A tyrosine on one strand of the target, close to two leucines, offers a binder both an aromatic face and a polar hydroxyl. The target is a secretion system C-terminal sorting domain-containing protein from a Bacteroidales bacterium, possibly just one domain of it, and the binder is a 125-residue nanobody. Every structure and every change in binding here is computed, not measured.

Target sequence: MQSNSVMVLVLNNTLYVNLGKIIKRGNLIIHDASGKTIFKEQIEETNYEVIKLDQPQGKYWITIDSENDLTKKTFHLK

Starting nanobody: QVQLQESGGGLVQAGGSLRLSCAASGRGAILIIMGWFRKAPGKEREFVAAITWSDGTIYYADSVKGRFAFSRDNAKNTVYLQMNSLKPEDTAVYYCVAVFLDPTDGKPRSMNFYWGQGTQVTVSS

Numbering runs sequentially along each chain, not by an antibody scheme, which makes that tyrosine target Y16. All edits are in the binder.

## Mutant 1

Q: Binder A50 grazes target L11, L101 rests on target Y48, and F113 lies against target L9 and N18. With A50→V/L101→F/F113→I, does the binder become less sticky?

A: Yes, it is predicted to be far less sticky, with no reliable pose. Removing the ring at 113 may cost packing, but the edits cannot be separated. The starting design stays.

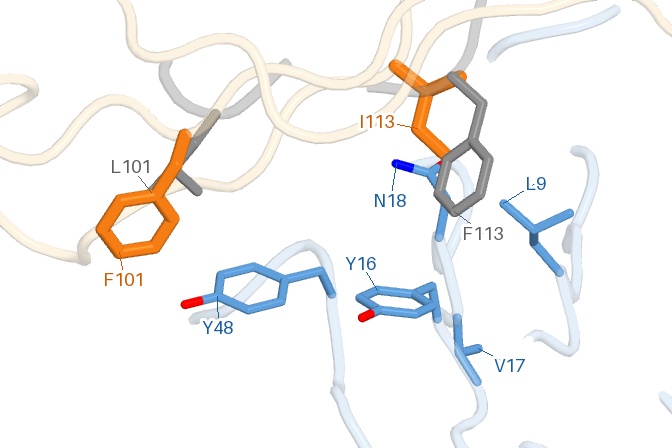
F113→I and L101→F near target L9, Y16, N18 and Y48, with old side chains gray, new ones orange and target residues blue. Dashes in these pictures mark polar contacts in a single prediction; only those that persist from model to model count as bonds in the text.

## Mutant 2

Q: Binder I33 contacts target L9, L11 and Y16, T52 brushes the last two, and P108 meets target I22 and E45. Does I33→L/T52→Q/P108→A hold on more tightly?

A: Seemingly not; its predicted grip loosens, and its placement is uncertain. Alanine may offer target I22 too little surface, or the longer glutamine may fit poorly.

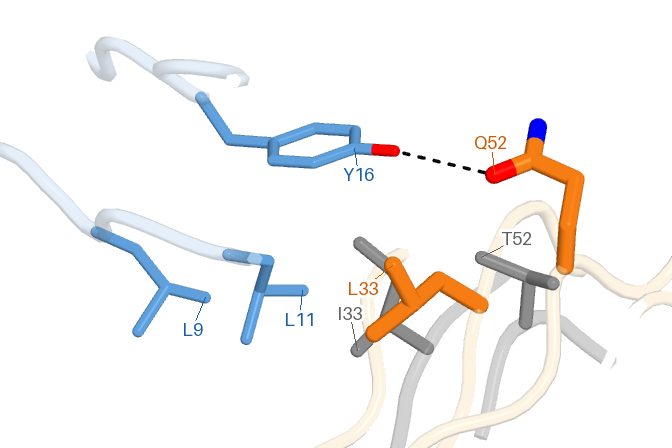
I33→L and T52→Q beside target L9, L11 and Y16.

## Mutant 3

Q: Binder Y59 touches target N12, P108 meets target I22 and E45, R109 skims target T46, N47 and Y48, and F113 covers target L9 and N18. Judge Y59→T/P108→Y/R109→E/F113→R: does binding drop?

A: Yes, predicted binding drops sharply, and no dependable complex emerges. One plausible cost is placing a charged arginine against the nonpolar target L9.

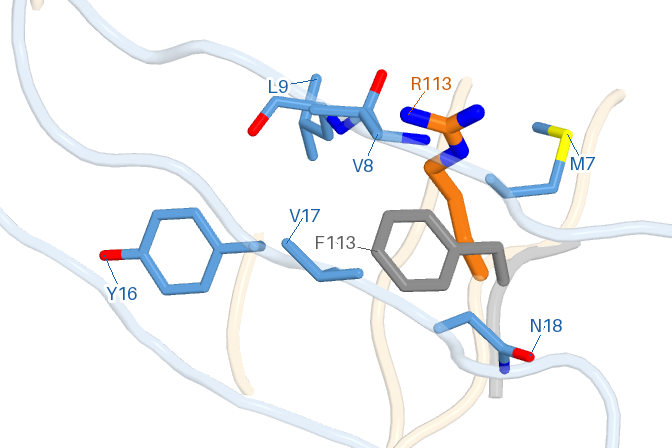
F113→R near target M7, L9, Y16 and N18, with the mutant laid onto the earlier design's pose.

## Mutant 4

Q: Binder I33 contacts target L9, L11 and Y16, and L101 rests on target Y48. V99 only grazes target L9, as S110 does target N47 and Y48. Claim: I33→V/V99→I/L101→Y/S110→V binds better than the best design so far. Agree or disagree?

A: Agree, it is predicted to bind better, and all four edits carry forward. V33 keeps target L11 and Y16, and I99 reaches target Y16, while Y101 and V110 make only light contact. Binder R109 gains backbone-to-backbone hydrogen bonds with target E45 and N47, and K107 meets target E45, though M111 and F113 lose some contacts. The CDR3 loop may be settling differently against the target.

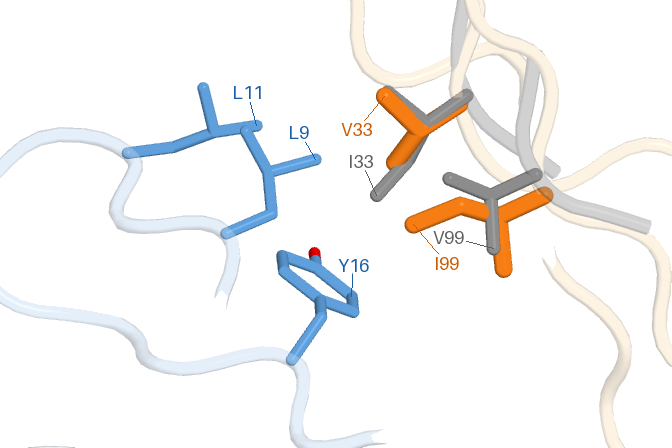
I33→V and V99→I beside target L9, L11 and Y16.

## Mutant 5

Q: Binder D102 and P103 have no lasting target contact, while P108 sits against target I22 and E45. I only have budget for mutants that improve binding. Does D102→L/P103→R/P108→R qualify?

A: It qualifies; predicted binding goes up, and these edits are kept. R108 lies on target I22 and forms a salt bridge with target E45, while binder M111 regains target Y16 and N18. Arginine's long stem and positive tip plausibly suit this greasy and acidic pair. L102 and R103 find no steady partner but could influence loop shape.

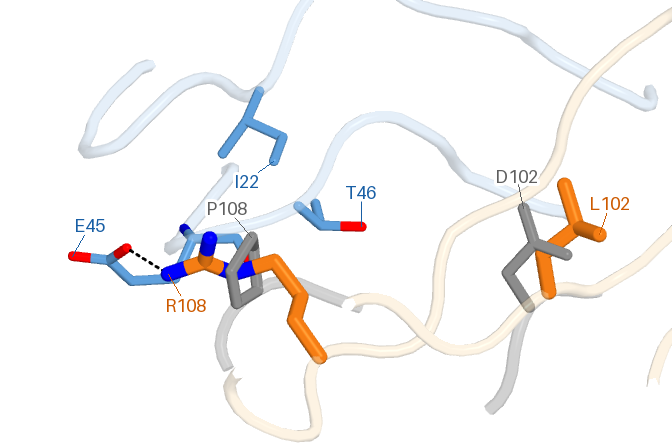
P108→R and D102→L, with target I22, E45 and T46.

## Mutant 6

Q: Binder I32 brushes target Y16, and neither D55 nor D105 consistently touches the target. With I32→L/D55→G/D105→P, does the binder become less sticky?

A: Yes, far less sticky in the prediction, with no trustworthy pose. The contacts do not explain this. Glycine loosens a backbone and proline restricts it, so altered loop shapes are a possibility.

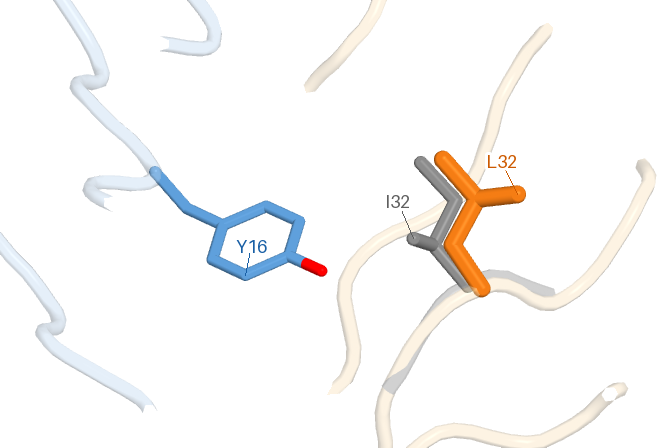
I32→L beside target Y16.

## Mutant 7

Q: Binder R108 engages target I22 and E45, and V110 touches target N47. M111 nestles against target Y16 and Y48, with backbone hydrogen bonds to target N18 and N47. Does R108→Y/V110→H/M111→S hold on more tightly?

A: Seemingly not; its modelled grip loosens greatly. Y108 has no steady partner, and S111 scarcely reaches target Y48. H110 gains a backbone hydrogen bond to target Y48 and contact with target V50, and the binder's framework picks up target M1, M7 and L9. These gains apparently cannot replace the methionine's packing and the contacts at 108.

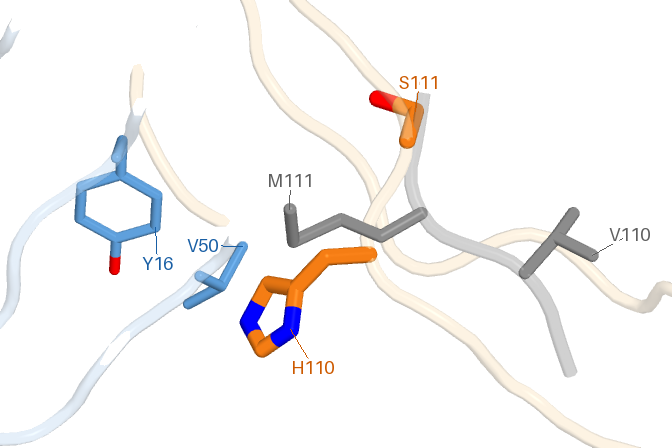
M111→S and V110→H near target Y16 and V50, with the old binder laid onto the new pose.

## Mutant 8

Q: Binder I32 grazes target Y16, Y59 covers target L11 and N12, R108 engages target I22 and E45, and N112 hydrogen-bonds to target N47. Judge I32→V/Y59→R/R108→L/N112→R: does binding drop?

A: Yes, computed binding drops steeply, leaving the pose unresolved. The new arginines may disturb the packing at 59 and the hydrogen bond at 112, though no single edit can be blamed.

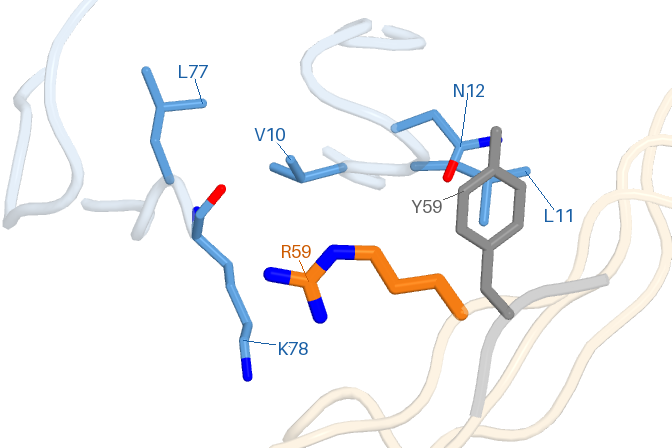
Y59→R near target L11, N12 and K78.

## Mutant 9

Q: Binder Y59 lies on target L11 and N12, Y101 on target Y48, and R108 on target I22 while pairing with target E45. Claim: Y59→N/Y101→M/R108→K binds better than the best design so far. Agree or disagree?

A: Disagree; it is predicted to bind far worse. K108 keeps the salt bridge but loses target I22, and N59 keeps only target L11. M101 still meets target Y48, and M111 adds target V50. The charge pair seems insufficient when two aromatic rings and the contact with target I22 go.

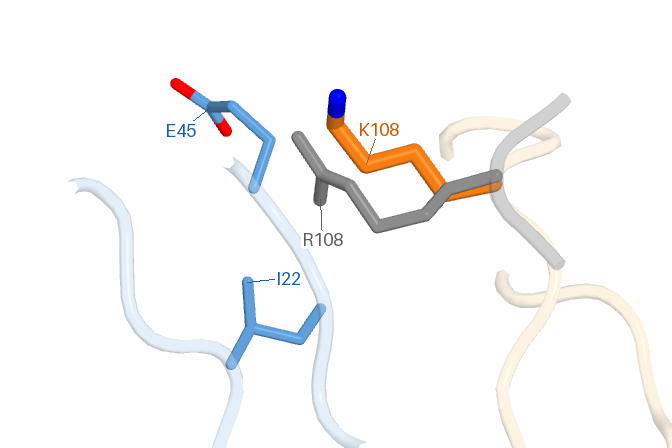
R108→K beside target I22 and E45.

## Mutant 10

Q: Binder A50 touches target L11, R108 engages target I22 and E45, and M111 lies against target Y16 and Y48. F113 now spans target M7, L9, Y16 and N18. On a budget for improvements only, does A50→V/R108→N/M111→W/F113→Y qualify?

A: It doesn't; predicted binding goes far down, without a credible pose. Three edits enlarge side chains that already sit against the target, so crowding is a reasonable guess.

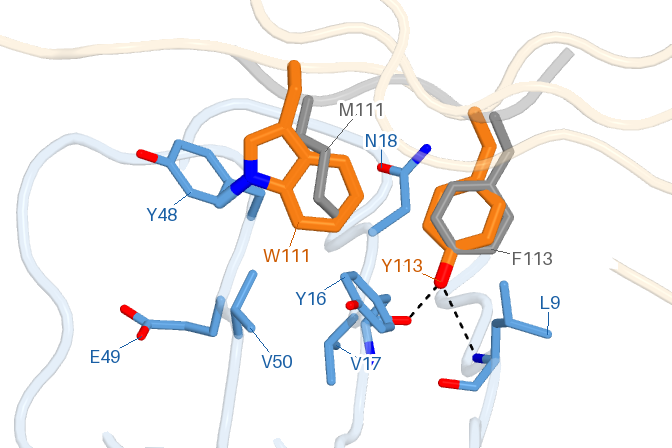
M111→W and F113→Y among target L9, Y16, N18, Y48 and V50.

## Mutant 11

Q: Binder I32 skims target Y16, K107 has no steady partner, and R108 touches target I22 and salt-bridges to target E45. With I32→L/K107→G/R108→L, does the binder become less sticky?

A: No, it is predicted to become stickier, and all three edits carry forward. L108 keeps target I22 without the salt bridge, while L32 and G107 make no lasting contact. Nonpolar packing may suffice here, perhaps helped by a flexible glycine next door. Both I32→L and R108→L also occur in earlier losing mutants, so a group's result is no verdict on each member.

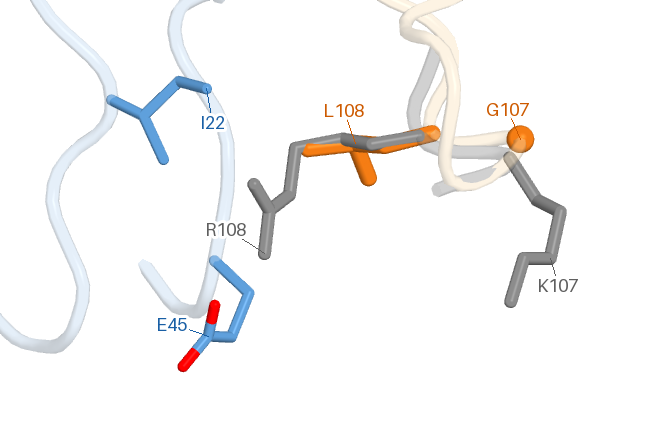
R108→L and K107→G, with target I22 and E45.

## Mutant 12

Q: Binder V33 rests on target L11 and Y16, L108 on target I22, and V110 on target N47. Does V33→I/L108→P/V110→T hold on more tightly?

A: Seemingly not; its predicted grip is much looser. I33 adds target L9, T110 adds target I22, and L32 reaches target Y16. However, P108 only grazes target I22 and E45, and binder I99 loses target Y16. Proline may suit this loop less well than leucine, and the larger residue at 33 may compete with I99 for space.

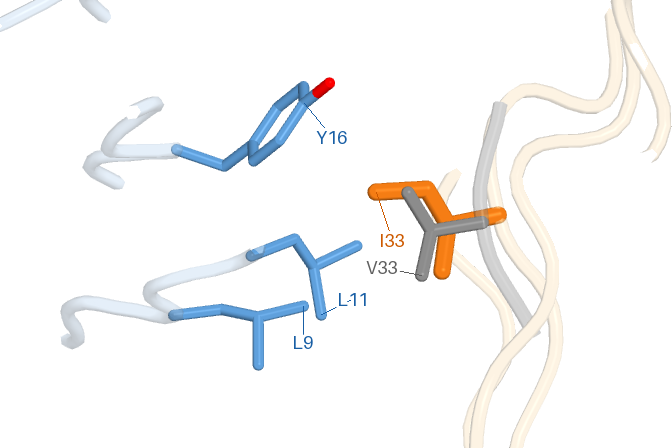
V33→I beside target L9, L11 and Y16.

## Mutant 13

Q: Binder Y101 leans on target Y48, to which R109 hydrogen-bonds. M111 contacts target Y16, V17 and Y48, and F113 spans target M7, L9, Y16 and N18. Judge Y101→F/R109→V/M111→N/F113→Y: does binding drop?

A: Yes, predicted binding drops heavily, and the binder cannot be placed reliably. Like serine earlier, asparagine at 111 is probably too short and polar to replace methionine against the target's tyrosines, although the other edits may contribute.

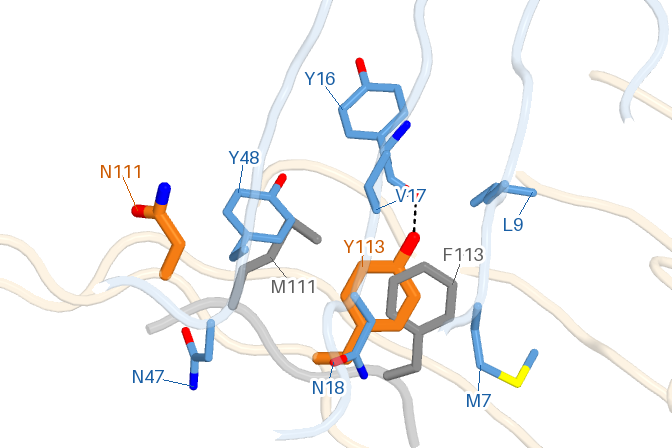
F113→Y and M111→N among target M7, L9, Y16, N18, N47 and Y48.

## Mutant 14

Q: Binder T52 brushes target L11 and Y16, Y101 meets target Y48, L108 meets target I22, and F113 covers target M7, L9, Y16 and N18. Claim: T52→S/Y101→A/L108→R/F113→Y binds better than the best design so far. Agree or disagree?

A: Disagree; it is expected to bind far worse, and no clear pose forms. Arginine at 108 serves in an earlier best design, so suspicion falls more on the ring removed at 101 or the hydroxyl added at 113.

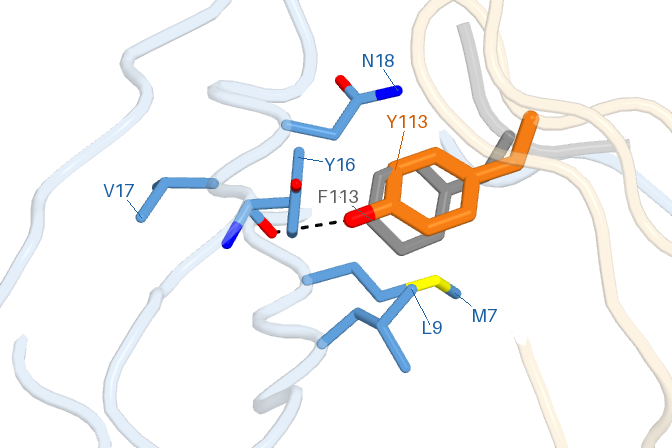
F113→Y near target M7, L9, Y16 and N18.

## Mutant 15

Q: Binder V33 and A50 both touch target L11, V33 also meets target Y16, and R109 hydrogen-bonds to target Y48. I can only pay for better binding. Does V33→W/A50→V/R109→Y qualify?

A: It doesn't; computed binding falls a long way, with no convincing complex. Tryptophan and valine may overfill the space around target L11. That fits the other losses involving A50→V, although it is never tested alone.

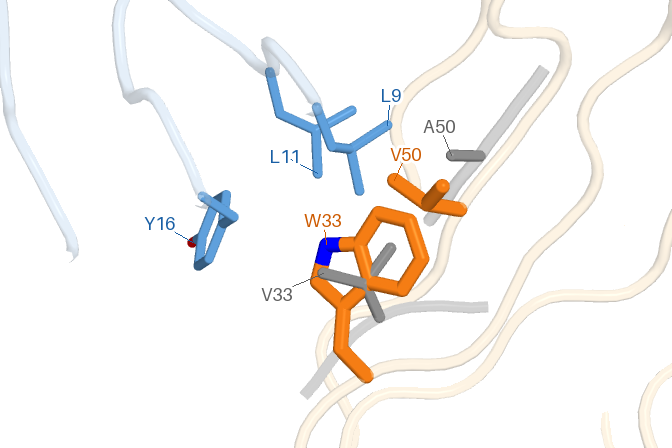
V33→W and A50→V beside target L9, L11 and Y16.

## Mutant 16

Q: Binder T52 grazes target L11 and Y16, I99 contacts target L9 and Y16, Y101 rests on target Y48, and F113 spans target M7, L9, Y16 and N18. With T52→Q/I99→V/Y101→N/F113→R, does the binder become less sticky?

A: Yes, it is predicted to be much less sticky, and its pose is uncertain. Trading two rings for polar and charged groups likely leaves this largely nonpolar surface poorly covered.

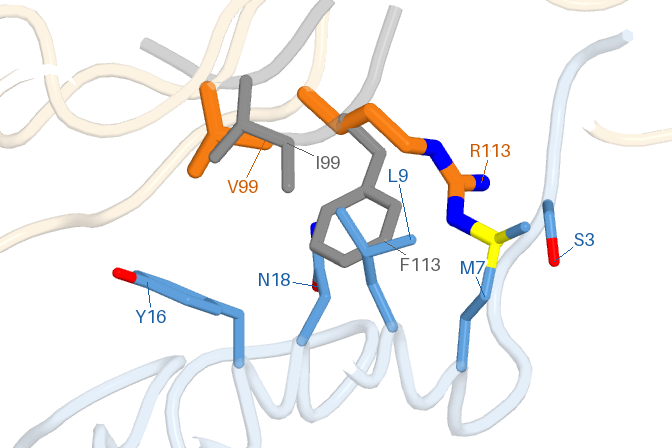
F113→R and I99→V near target M7, L9, Y16 and N18.

## What this target wants

The best design overall is mutant 11, with a confidently modelled interface and far better predicted binding than the start. It carries I32→L/I33→V/V99→I/L101→Y/D102→L/P103→R/K107→G/P108→L/S110→V.

Final sequence: QVQLQESGGGLVQAGGSLRLSCAASGRGAILLVMGWFRKAPGKEREFVAAITWSDGTIYYADSVKGRFAFSRDNAKNTVYLQMNSLKPEDTAVYYCVAIFYLRTDGGLRVMNFYWGQGTQVTVSS

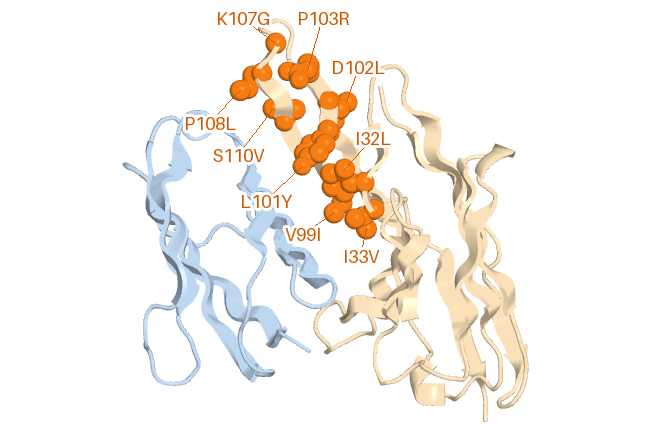
The whole final complex, with the target pale blue, the binder pale orange and side chains that differ from the start as orange spheres.

The predictions favor close nonpolar cover of target M7, L9, L11 and Y16. The binder supplies it with compact V33 and A50, aliphatic I99, and aromatic F37, F47, Y59, F113 and W115. They also favor methionine at binder 111 against target Y16 and Y48, tyrosine at 101 beside target Y48, and a side chain at 108 that reaches target I22, such as leucine.

Polar contacts complete the modelled interface. Binder D62 pairs with target K78, R109 and N112 hydrogen-bond to target Y48 and N47 respectively, and M111 makes backbone hydrogen bonds to target N18 and N47. A salt bridge to target E45 appears optional.

The predictions disfavor extra bulk at binder 33 and 50, short polar residues or tryptophan at 111, and every tested replacement of Y59 or F113. Because the edits always come in groups, each of these preferences remains an inference.